Q: The target is the SGNH domain-containing protein from Legionella parisiensis.

Target sequence: MLVIALVGFYCKSKEGFLNRPFWKNFNEVNAQFVGPAWQYTKNDLCLKRYPFDEAKDYQWWFCMINKSKKPTVILLGNSFANQLYPGLLHNKLFSNETILSIGTCDAAKVGTTPLVDMPADPAFPCAGDRPLHQEKFINNIIKQNVGSLKYAIIAGLYGASEEYLARLKSRIDFLEKNHIKVIVFYLILFLIKKMLKAV

Starting nanobody, numbered sequentially: QVQLAETGGGLVQPGGARTLSCAASESNIGRYDLGWYRQAPGKPRELVAEIQDDGILFYGDSLKGRFTISRDNAANTVNLQMNNLAPEDTALYYCNAENFPKGRYYSYWGQGTQVTVSS

The predicted pose of the binder on its target:
Amino acid sequence: MLVIALVGFYCKSKEGFLNRPFWKNFNEVNAQFVGPAWQYTKNDLCLKRYPFDEAKDYQWWFCMINKSKKPTVILLGNSFANQLYPGLLHNKLFSNETILSIGTCDAAKVGTTPLVDMPADPAFPCAGDRPLHQEKFINNIIKQNVGSLKYAIIAGLYGASEEYLARLKSRIDFLEKNHIKVIVFYLILFLIKKMLKAV
Amino acid sequence: QVQLAETGGGLVQPGGARTLSCAASESNIGRYDLGWYRQAPGKPRELVAEIQDDGILFYGDSLKGRFTISRDNAANTVNLQMNNLAPEDTALYYCNAENFPKGRYYSYWGQGTQVTVSS
Repeated sequence: MLVIALVGFYCKSKEGFLNRPFWKNFNEVNAQFVGPAWQYTKNDLCLKRYPFDEAKDYQWWFCMINKSKKPTVILLGNSFANQLYPGLLHNKLFSNETILSIGTCDAAKVGTTPLVDMPADPAFPCAGDRPLHQEKFINNIIKQNVGSLKYAIIAGLYGASEEYLARLKSRIDFLEKNHIKVIVFYLILFLIKKMLKAV
Repeated sequence: QVQLAETGGGLVQPGGARTLSCAASESNIGRYDLGWYRQAPGKPRELVAEIQDDGILFYGDSLKGRFTISRDNAANTVNLQMNNLAPEDTALYYCNAENFPKGRYYSYWGQGTQVTVSS
């Protein structure tokens, strides 16, 4: 505890110490998914199988599936979650899996995406009550596929408020009721910030 | 909080039919997604059928069109009509009510009713 607190204080006092070397490592990992990864946002198979009329008015929408079979893995969350999709496709552990990446908002959404406030513009997928509409749509996809879905990956998580964690727990409880194992990924900067604040 | 009570279970011969009924203690079940689940010995509980508050229907893959779910919101009941029953349909059948008010998930279960299909 004391060593962690001292490192946290030093990093804050140096303004960007963690950001400089840490951001370089994150930027290198992120660059693997940013350039060619934007071509993995949607395909015709996913859009025809899981049509969502509201998304026709969105500036962007995520709906990718790699096989015509029923999904065995569902990938949920914001753009950080969607960037995992290409990596899952090329991982030998998932070579037999049908991977569905769907949705574009934080899976525990009660506000904006991490690091940046989203405008209230109705064309933005995560404005107003659109995240709740997407959640109902995605929950129906999960129910359609309870016999095939084995794993859910929830990624791009950043929040620590009581409301945020209660929403996340609700997502997990729903998935586990349907016998879907849940894997969660928090953004690493959030975990460091939470540790520094607790000191 | 809603309490659920299943009725209509029992012994059935192969090829037979049976209707399960689930009565709810709460008068406004119209706000819930209502469903039937089943659990055979040594197996996980699986979806049989669900009827949502807006009328959307889901059926489990293995039912082959033999089962029909319906709801009666005025009577506070959800029913499962089961036809052409086979030994593989032997299970404890549970009624479920769930909703997502303001993005929070709530799920309520009955105690279950046994359906046994014996040859």

A: Every structure and binding outcome here is a computed prediction, not a measurement.

Q: Does binding survive tyrosine in place of the binder's Arg104, in CDR3?

A: Yes, and it is predicted to improve. Arginine forms a salt bridge with target Glu163 and rests against Ala166. Tyrosine gives up the bridge but lies against both Ala166 and Arg167, where a neutral ring probably fits better than another positive charge. This mutant becomes the incumbent.

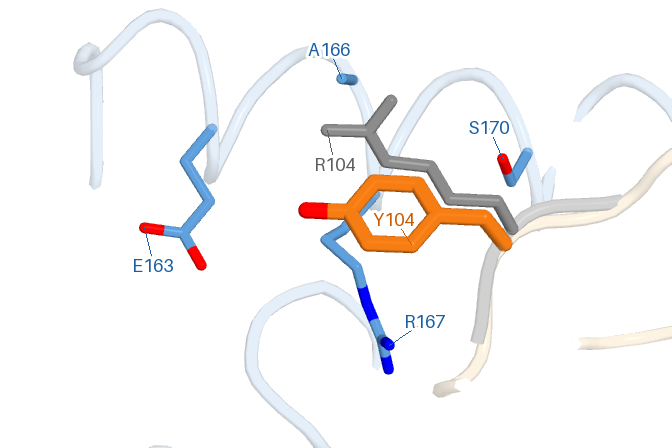
Tyrosine (orange) in place of Arg104 (gray), with target Glu163, Ala166, Arg167 and Ser170 (blue). Each close-up shows one of several predicted models, with close polar atoms joined by dashes; only those that persist from model to model count as bonds in the text.

Q: Is serine in place of CDR2's Phe58, with phenylalanine in place of CDR3's Tyr105, an upgrade or a downgrade?

A: A large predicted downgrade. In the incumbent, Phe58 covers target Asn140, Lys143 and Gln144, while Tyr105 lies across Ser170, Asp173 and Phe174 and hydrogen-bonds to Lys177. The mutant has no reliable placement, and neither change can be singled out.

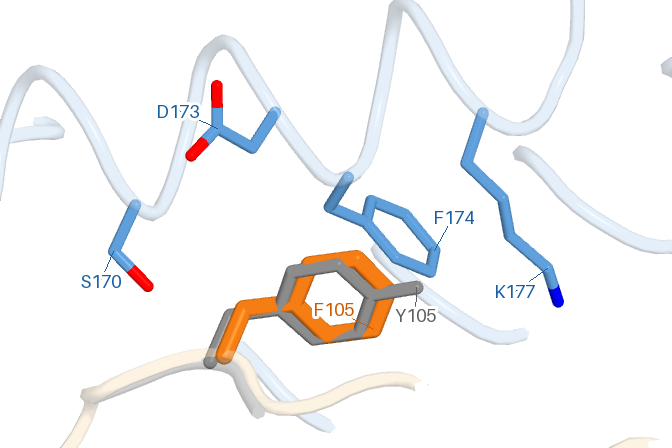
Phenylalanine in place of Tyr105, with target Ser170, Asp173, Phe174 and Lys177.

Q: I'm deciding whether to order aspartate in place of Ser107, in CDR3. Does it bind better or worse than the incumbent?

A: Better, by prediction. Serine only grazes target Lys177, whereas aspartate sits against it and forms a salt bridge, a likely source of the gain. The binder's Tyr37 switches its hydrogen bond from Lys177 to Lys143, and its Phe100 gains contact with target Glu135 and Ser170. Asp107 carries forward.

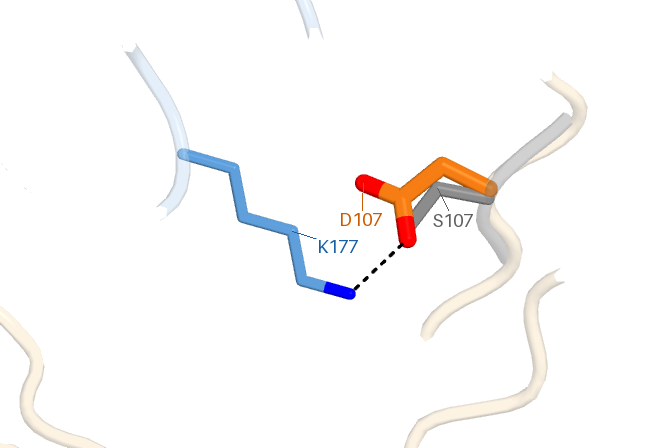
Aspartate in place of Ser107, with target Lys177.

Q: Would aspartate in place of Gly103, also in CDR3, disrupt binding?

A: Yes, the predicted disruption is severe. Glycine lightly brushes target Leu132, Glu135, Arg167 and Ser170, and with aspartate no dependable pose emerges. The side chain may crowd this spot or repel Glu135, or the loop may need glycine's flexibility.

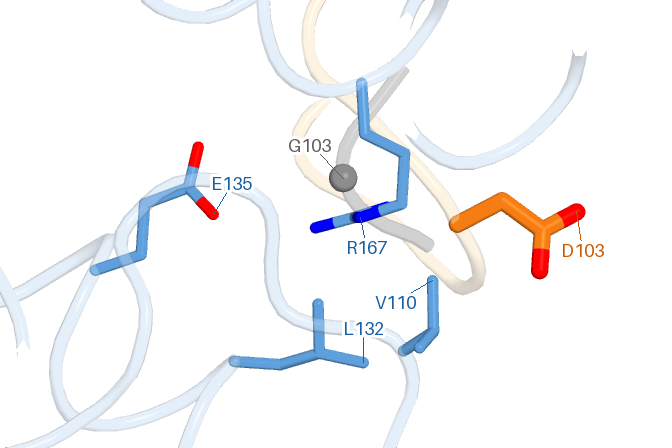
Aspartate in place of Gly103, with target Val110, Leu132, Glu135 and Arg167.

Q: We are choosing designs to keep. Should leucine in place of Tyr105 bind worse than the incumbent?

A: Yes, it is expected to bind worse. Leucine keeps the backbone hydrogen bond to target Ser170 and still touches Ser170, Asp173 and Phe174, but loses the hydrogen bond to Lys177. The binder's Phe100 also leaves target Asn139. A shorter, branched side chain may cover this helix less well.

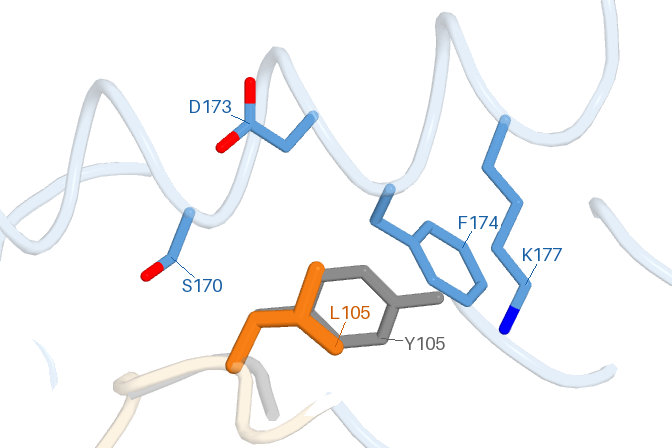
Leucine in place of Tyr105, with target Ser170, Asp173, Phe174 and Lys177.

Q: Does binding survive asparagine in place of CDR1's Asp33 together with tryptophan in place of CDR3's Phe100?

A: Yes, and the prediction improves. Either residue at position 33 merely skims target Lys136. Tryptophan keeps phenylalanine's contacts with target Glu135, Asn139, Ser170 and Phe174 and adds Arg171, though the binder's Gln52 loses its hydrogen bond to Asn140. The larger ring plausibly fills the space between the helices, but its contribution is not isolated. Both changes join the incumbent.

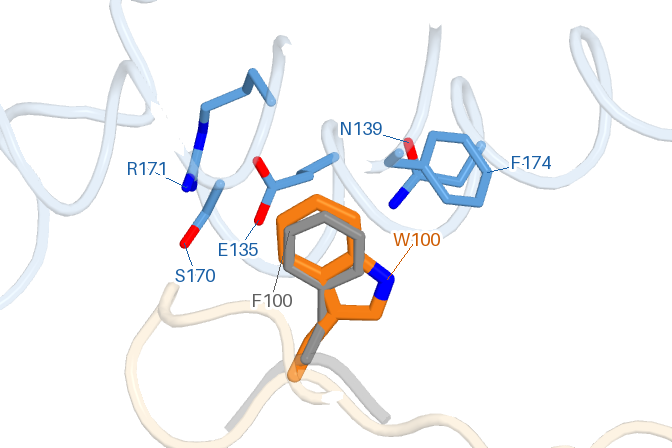
Tryptophan in place of Phe100, with target Glu135, Asn139, Ser170, Arg171 and Phe174.

Q: Is tryptophan in place of Phe58, with serine in place of CDR3's Asn96, an upgrade or a downgrade?

A: A steep downgrade in the model. Tryptophan retains target Asn140 and Gln144 but loses Lys143. Serine hydrogen-bonds to Lys177 as asparagine does, and the binder's Gln52 regains Asn140. These modest differences do not explain so large a drop, and either change could be responsible.

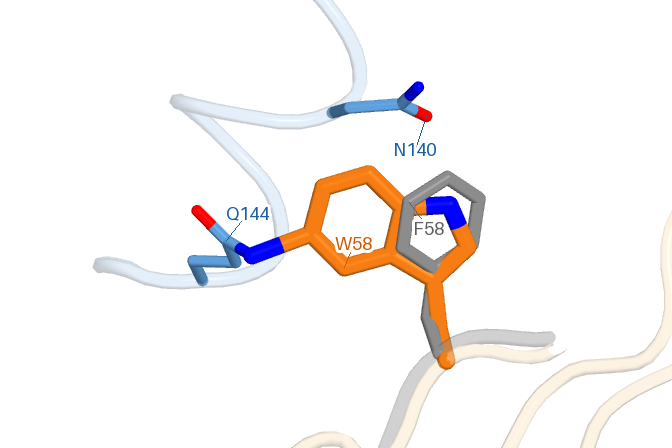
Tryptophan in place of Phe58, with target Asn140 and Gln144, the old binder laid onto the new pose.

Q: If I order arginine in place of Tyr105, should it bind better or worse?

A: Neither; predicted binding is about the same. Arginine keeps the backbone bond to target Ser170 and contact with Ser170 and Phe174. It loses Asp173 and the hydrogen bond to Lys177, and brings a like charge near that lysine. The binder's Glu98 also loses its bridge to Lys143. The contacts do not explain this tolerance, though arginine's long, flat-ended side chain may partly mimic a ring. Tyr105 stays.

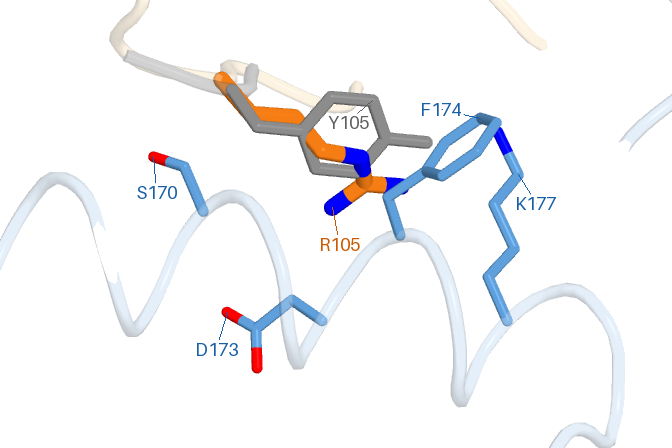
Arginine in place of Tyr105, with target Ser170, Asp173, Phe174 and Lys177.

Q: Would tryptophan in place of Tyr104 disrupt binding?

A: Yes, modelled binding weakens. Tryptophan keeps target Ala166 and Arg167 and adds Glu163, but lacks the hydrogen bond tyrosine makes to Arg167 in the incumbent. The binder's Trp100 also loses target Ser170 and Arg171, suggesting that the extra bulk unsettles the loop.

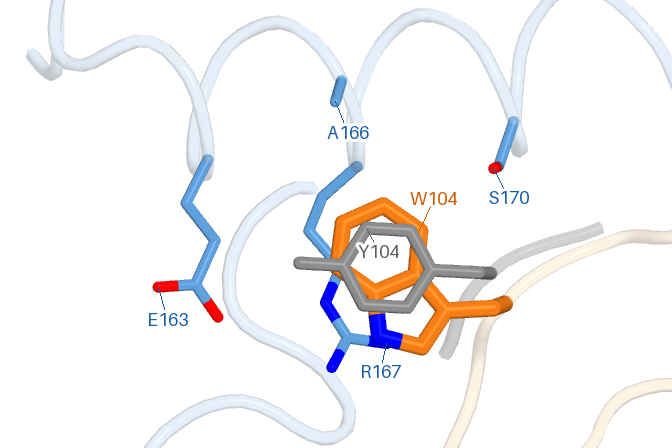
Tryptophan in place of Tyr104, with target Glu163, Ala166, Arg167 and Ser170.

Q: Should asparagine in place of Tyr105 bind worse than the incumbent?

A: Yes, the prediction is worse. Asparagine holds only target Ser170, including the backbone bond, and gives up Asp173, Phe174 and Lys177. The binder's Trp100 loses Arg171 too. Like leucine, asparagine seems too short for this surface.

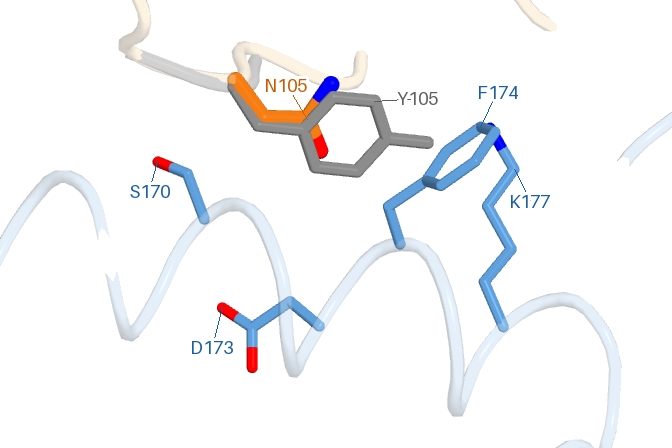
Asparagine in place of Tyr105, with target Ser170, Asp173, Phe174 and Lys177.

Q: Does binding survive isoleucine in place of Glu98, in CDR3?

A: No, it is predicted to weaken sharply. Glutamate forms salt bridges with both target Lys143 and Lys177, and the mutant cannot be placed with confidence. A hydrophobic side chain offers those lysines no countercharge, which probably removes a central anchor.

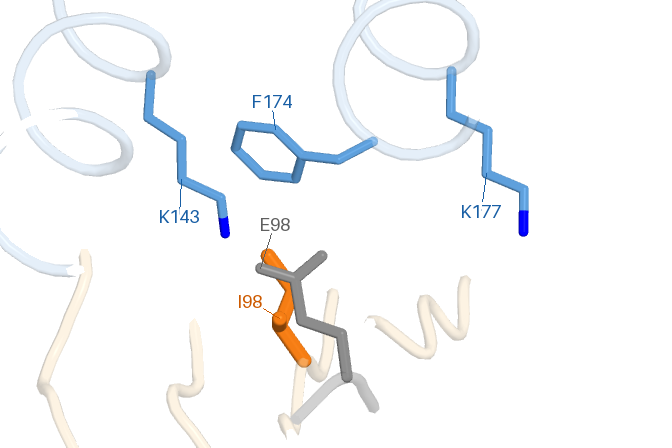
Isoleucine in place of Glu98, with target Lys143, Phe174 and Lys177.

Q: Is arginine in place of Phe58, with glutamate in place of Tyr105, an upgrade or a downgrade?

A: A major computed downgrade. The rings that cover target Asn140, Lys143 and Gln144 on one side and Ser170, Asp173 and Phe174 on the other are gone, and no trustworthy pose remains. Arginine might repel Lys143 and glutamate might repel Asp173, but their effects cannot be separated.

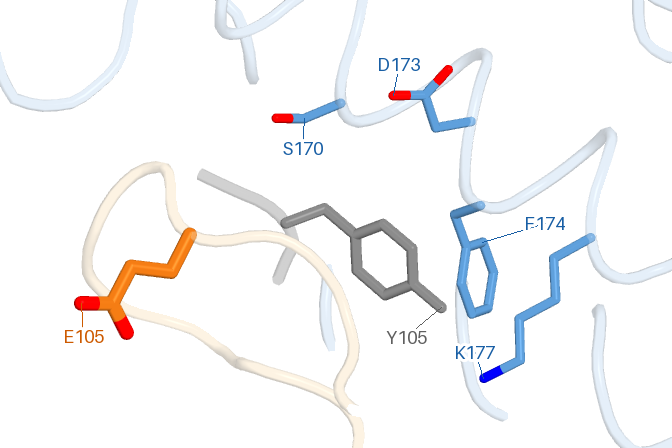
Glutamate in place of Tyr105, with target Ser170, Asp173, Phe174 and Lys177, the mutant laid onto the earlier design's pose.

Q: Suppose I order glutamate in place of Asp54, in CDR2. Is binding better or worse?

A: Neither, it is expected to be about the same. Aspartate forms a salt bridge with target Lys136, while glutamate finds no lasting contact. The binder's Asp53 loses its own bridge to Lys136, and Gln52 regains Asn140. Those bridges may contribute little, or the recovered hydrogen bond may offset them. Asp54 stays.

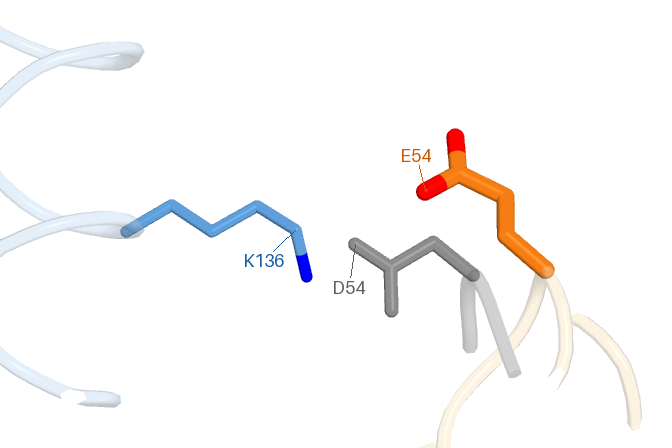
Glutamate in place of Asp54, with target Lys136.

Q: Would phenylalanine in place of Tyr104 disrupt binding?

A: No, predicted binding looks undisturbed. Phenylalanine loses the hydrogen bond to target Arg167, but keeps Ala166 and Arg167 and also touches Glu163. The ring therefore seems to matter more than the hydroxyl, and tryptophan's penalty looks like a matter of size. The incumbent keeps Tyr104.

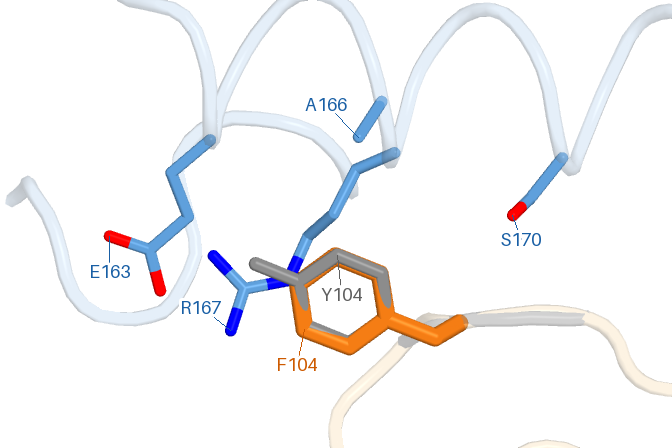
Phenylalanine in place of Tyr104, with target Glu163, Ala166, Arg167 and Ser170.

Q: Should glutamate in place of CDR2's Asp53, with phenylalanine in place of Tyr105, bind worse than the incumbent?

A: No, the model puts them about level. Glutamate preserves the salt bridge with target Lys136. Phenylalanine keeps the backbone bond and the contacts with Ser170, Asp173 and Phe174, and rests against Lys177 instead of hydrogen-bonding to it. The binder's Gln52 regains Asn140. This hydroxyl looks dispensable too, casting suspicion on serine at position 58 in the earlier pairing. Neither change is kept.

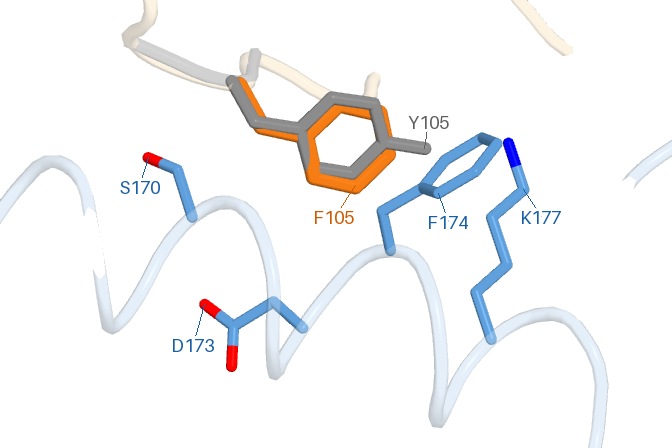
Phenylalanine in place of Tyr105, with target Ser170, Asp173, Phe174 and Lys177.

Q: Does binding survive threonine in place of Phe58?

A: No, it weakens in the prediction. Phenylalanine covers target Asn140, Lys143 and Gln144, whereas threonine makes no consistent contact, and the binder's Gln52 regaining Asn140 does not compensate. Made alone, this change suggests that the ring itself contributes, probably by lying against the carbon portions of those polar side chains.

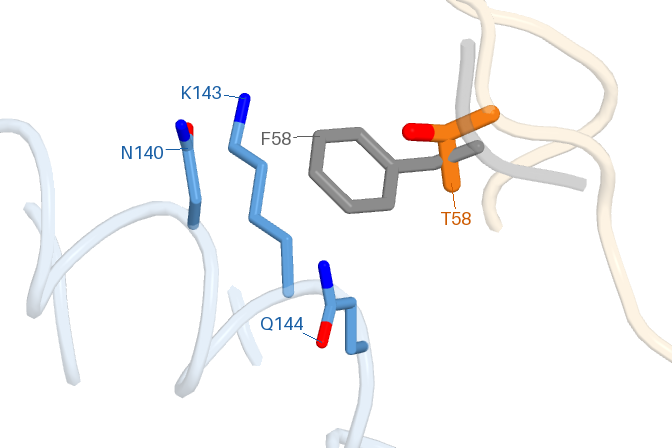
Threonine in place of Phe58, with target Asn140, Lys143 and Gln144.

Q: Is isoleucine in place of CDR2's Glu50, with threonine in place of Tyr104, an upgrade or a downgrade?

A: A predicted downgrade. Isoleucine trades glutamate's contact and salt bridge with target Lys143 for contact with Asn140. Threonine leaves Ala166 and Arg167 and only grazes Ser170. The pose shifts, and the binder's Tyr37, Arg45 and Asp54 lose target Lys177, His179 and Lys136 respectively, despite new contacts along Asn140, Lys143 and Gln144. Either change could drive the decline.

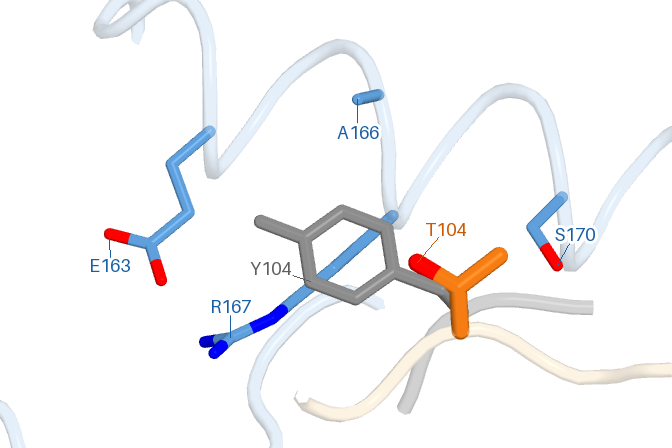
Threonine in place of Tyr104, with target Glu163, Ala166, Arg167 and Ser170.

Q: Which design is best overall?

A: The incumbent carrying Asn33, Trp100, Tyr104 and Asp107. It is predicted to bind far better than the starting nanobody, with a confidently modelled interface.

Final sequence: QVQLAETGGGLVQPGGARTLSCAASESNIGRYNLGWYRQAPGKPRELVAEIQDDGILFYGDSLKGRFTISRDNAANTVNLQMNNLAPEDTALYYCNAENWPKGYYYDYWGQGTQVTVSS

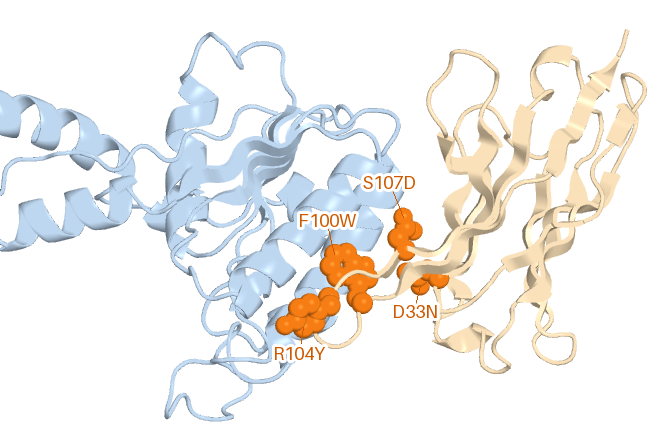
The whole final complex, with the target pale blue, the binder pale orange and side chains that differ from the start as orange spheres.

Q: What does this target want from a binder?

A: The predictions favor acidic side chains facing target Lys143 and Lys177. The binder's Glu98 bridges both, Glu50 pairs with Lys143 and Asp107 with Lys177, supported by Tyr37, Asn96 and Trp109. The bridges from binder positions 53 and 54 to target Lys136 appear less important.

They also favor rings against the target's helices: phenylalanine at binder position 58, tryptophan at 100 (gained alongside Asn33), and tyrosine or phenylalanine at 104 and 105, with arginine also tolerated at 105.

They disfavor replacing the binder's Glu98 with a hydrophobic residue, putting aspartate in place of Gly103, enlarging position 104 to tryptophan, and shortening the side chains at 58 or 105.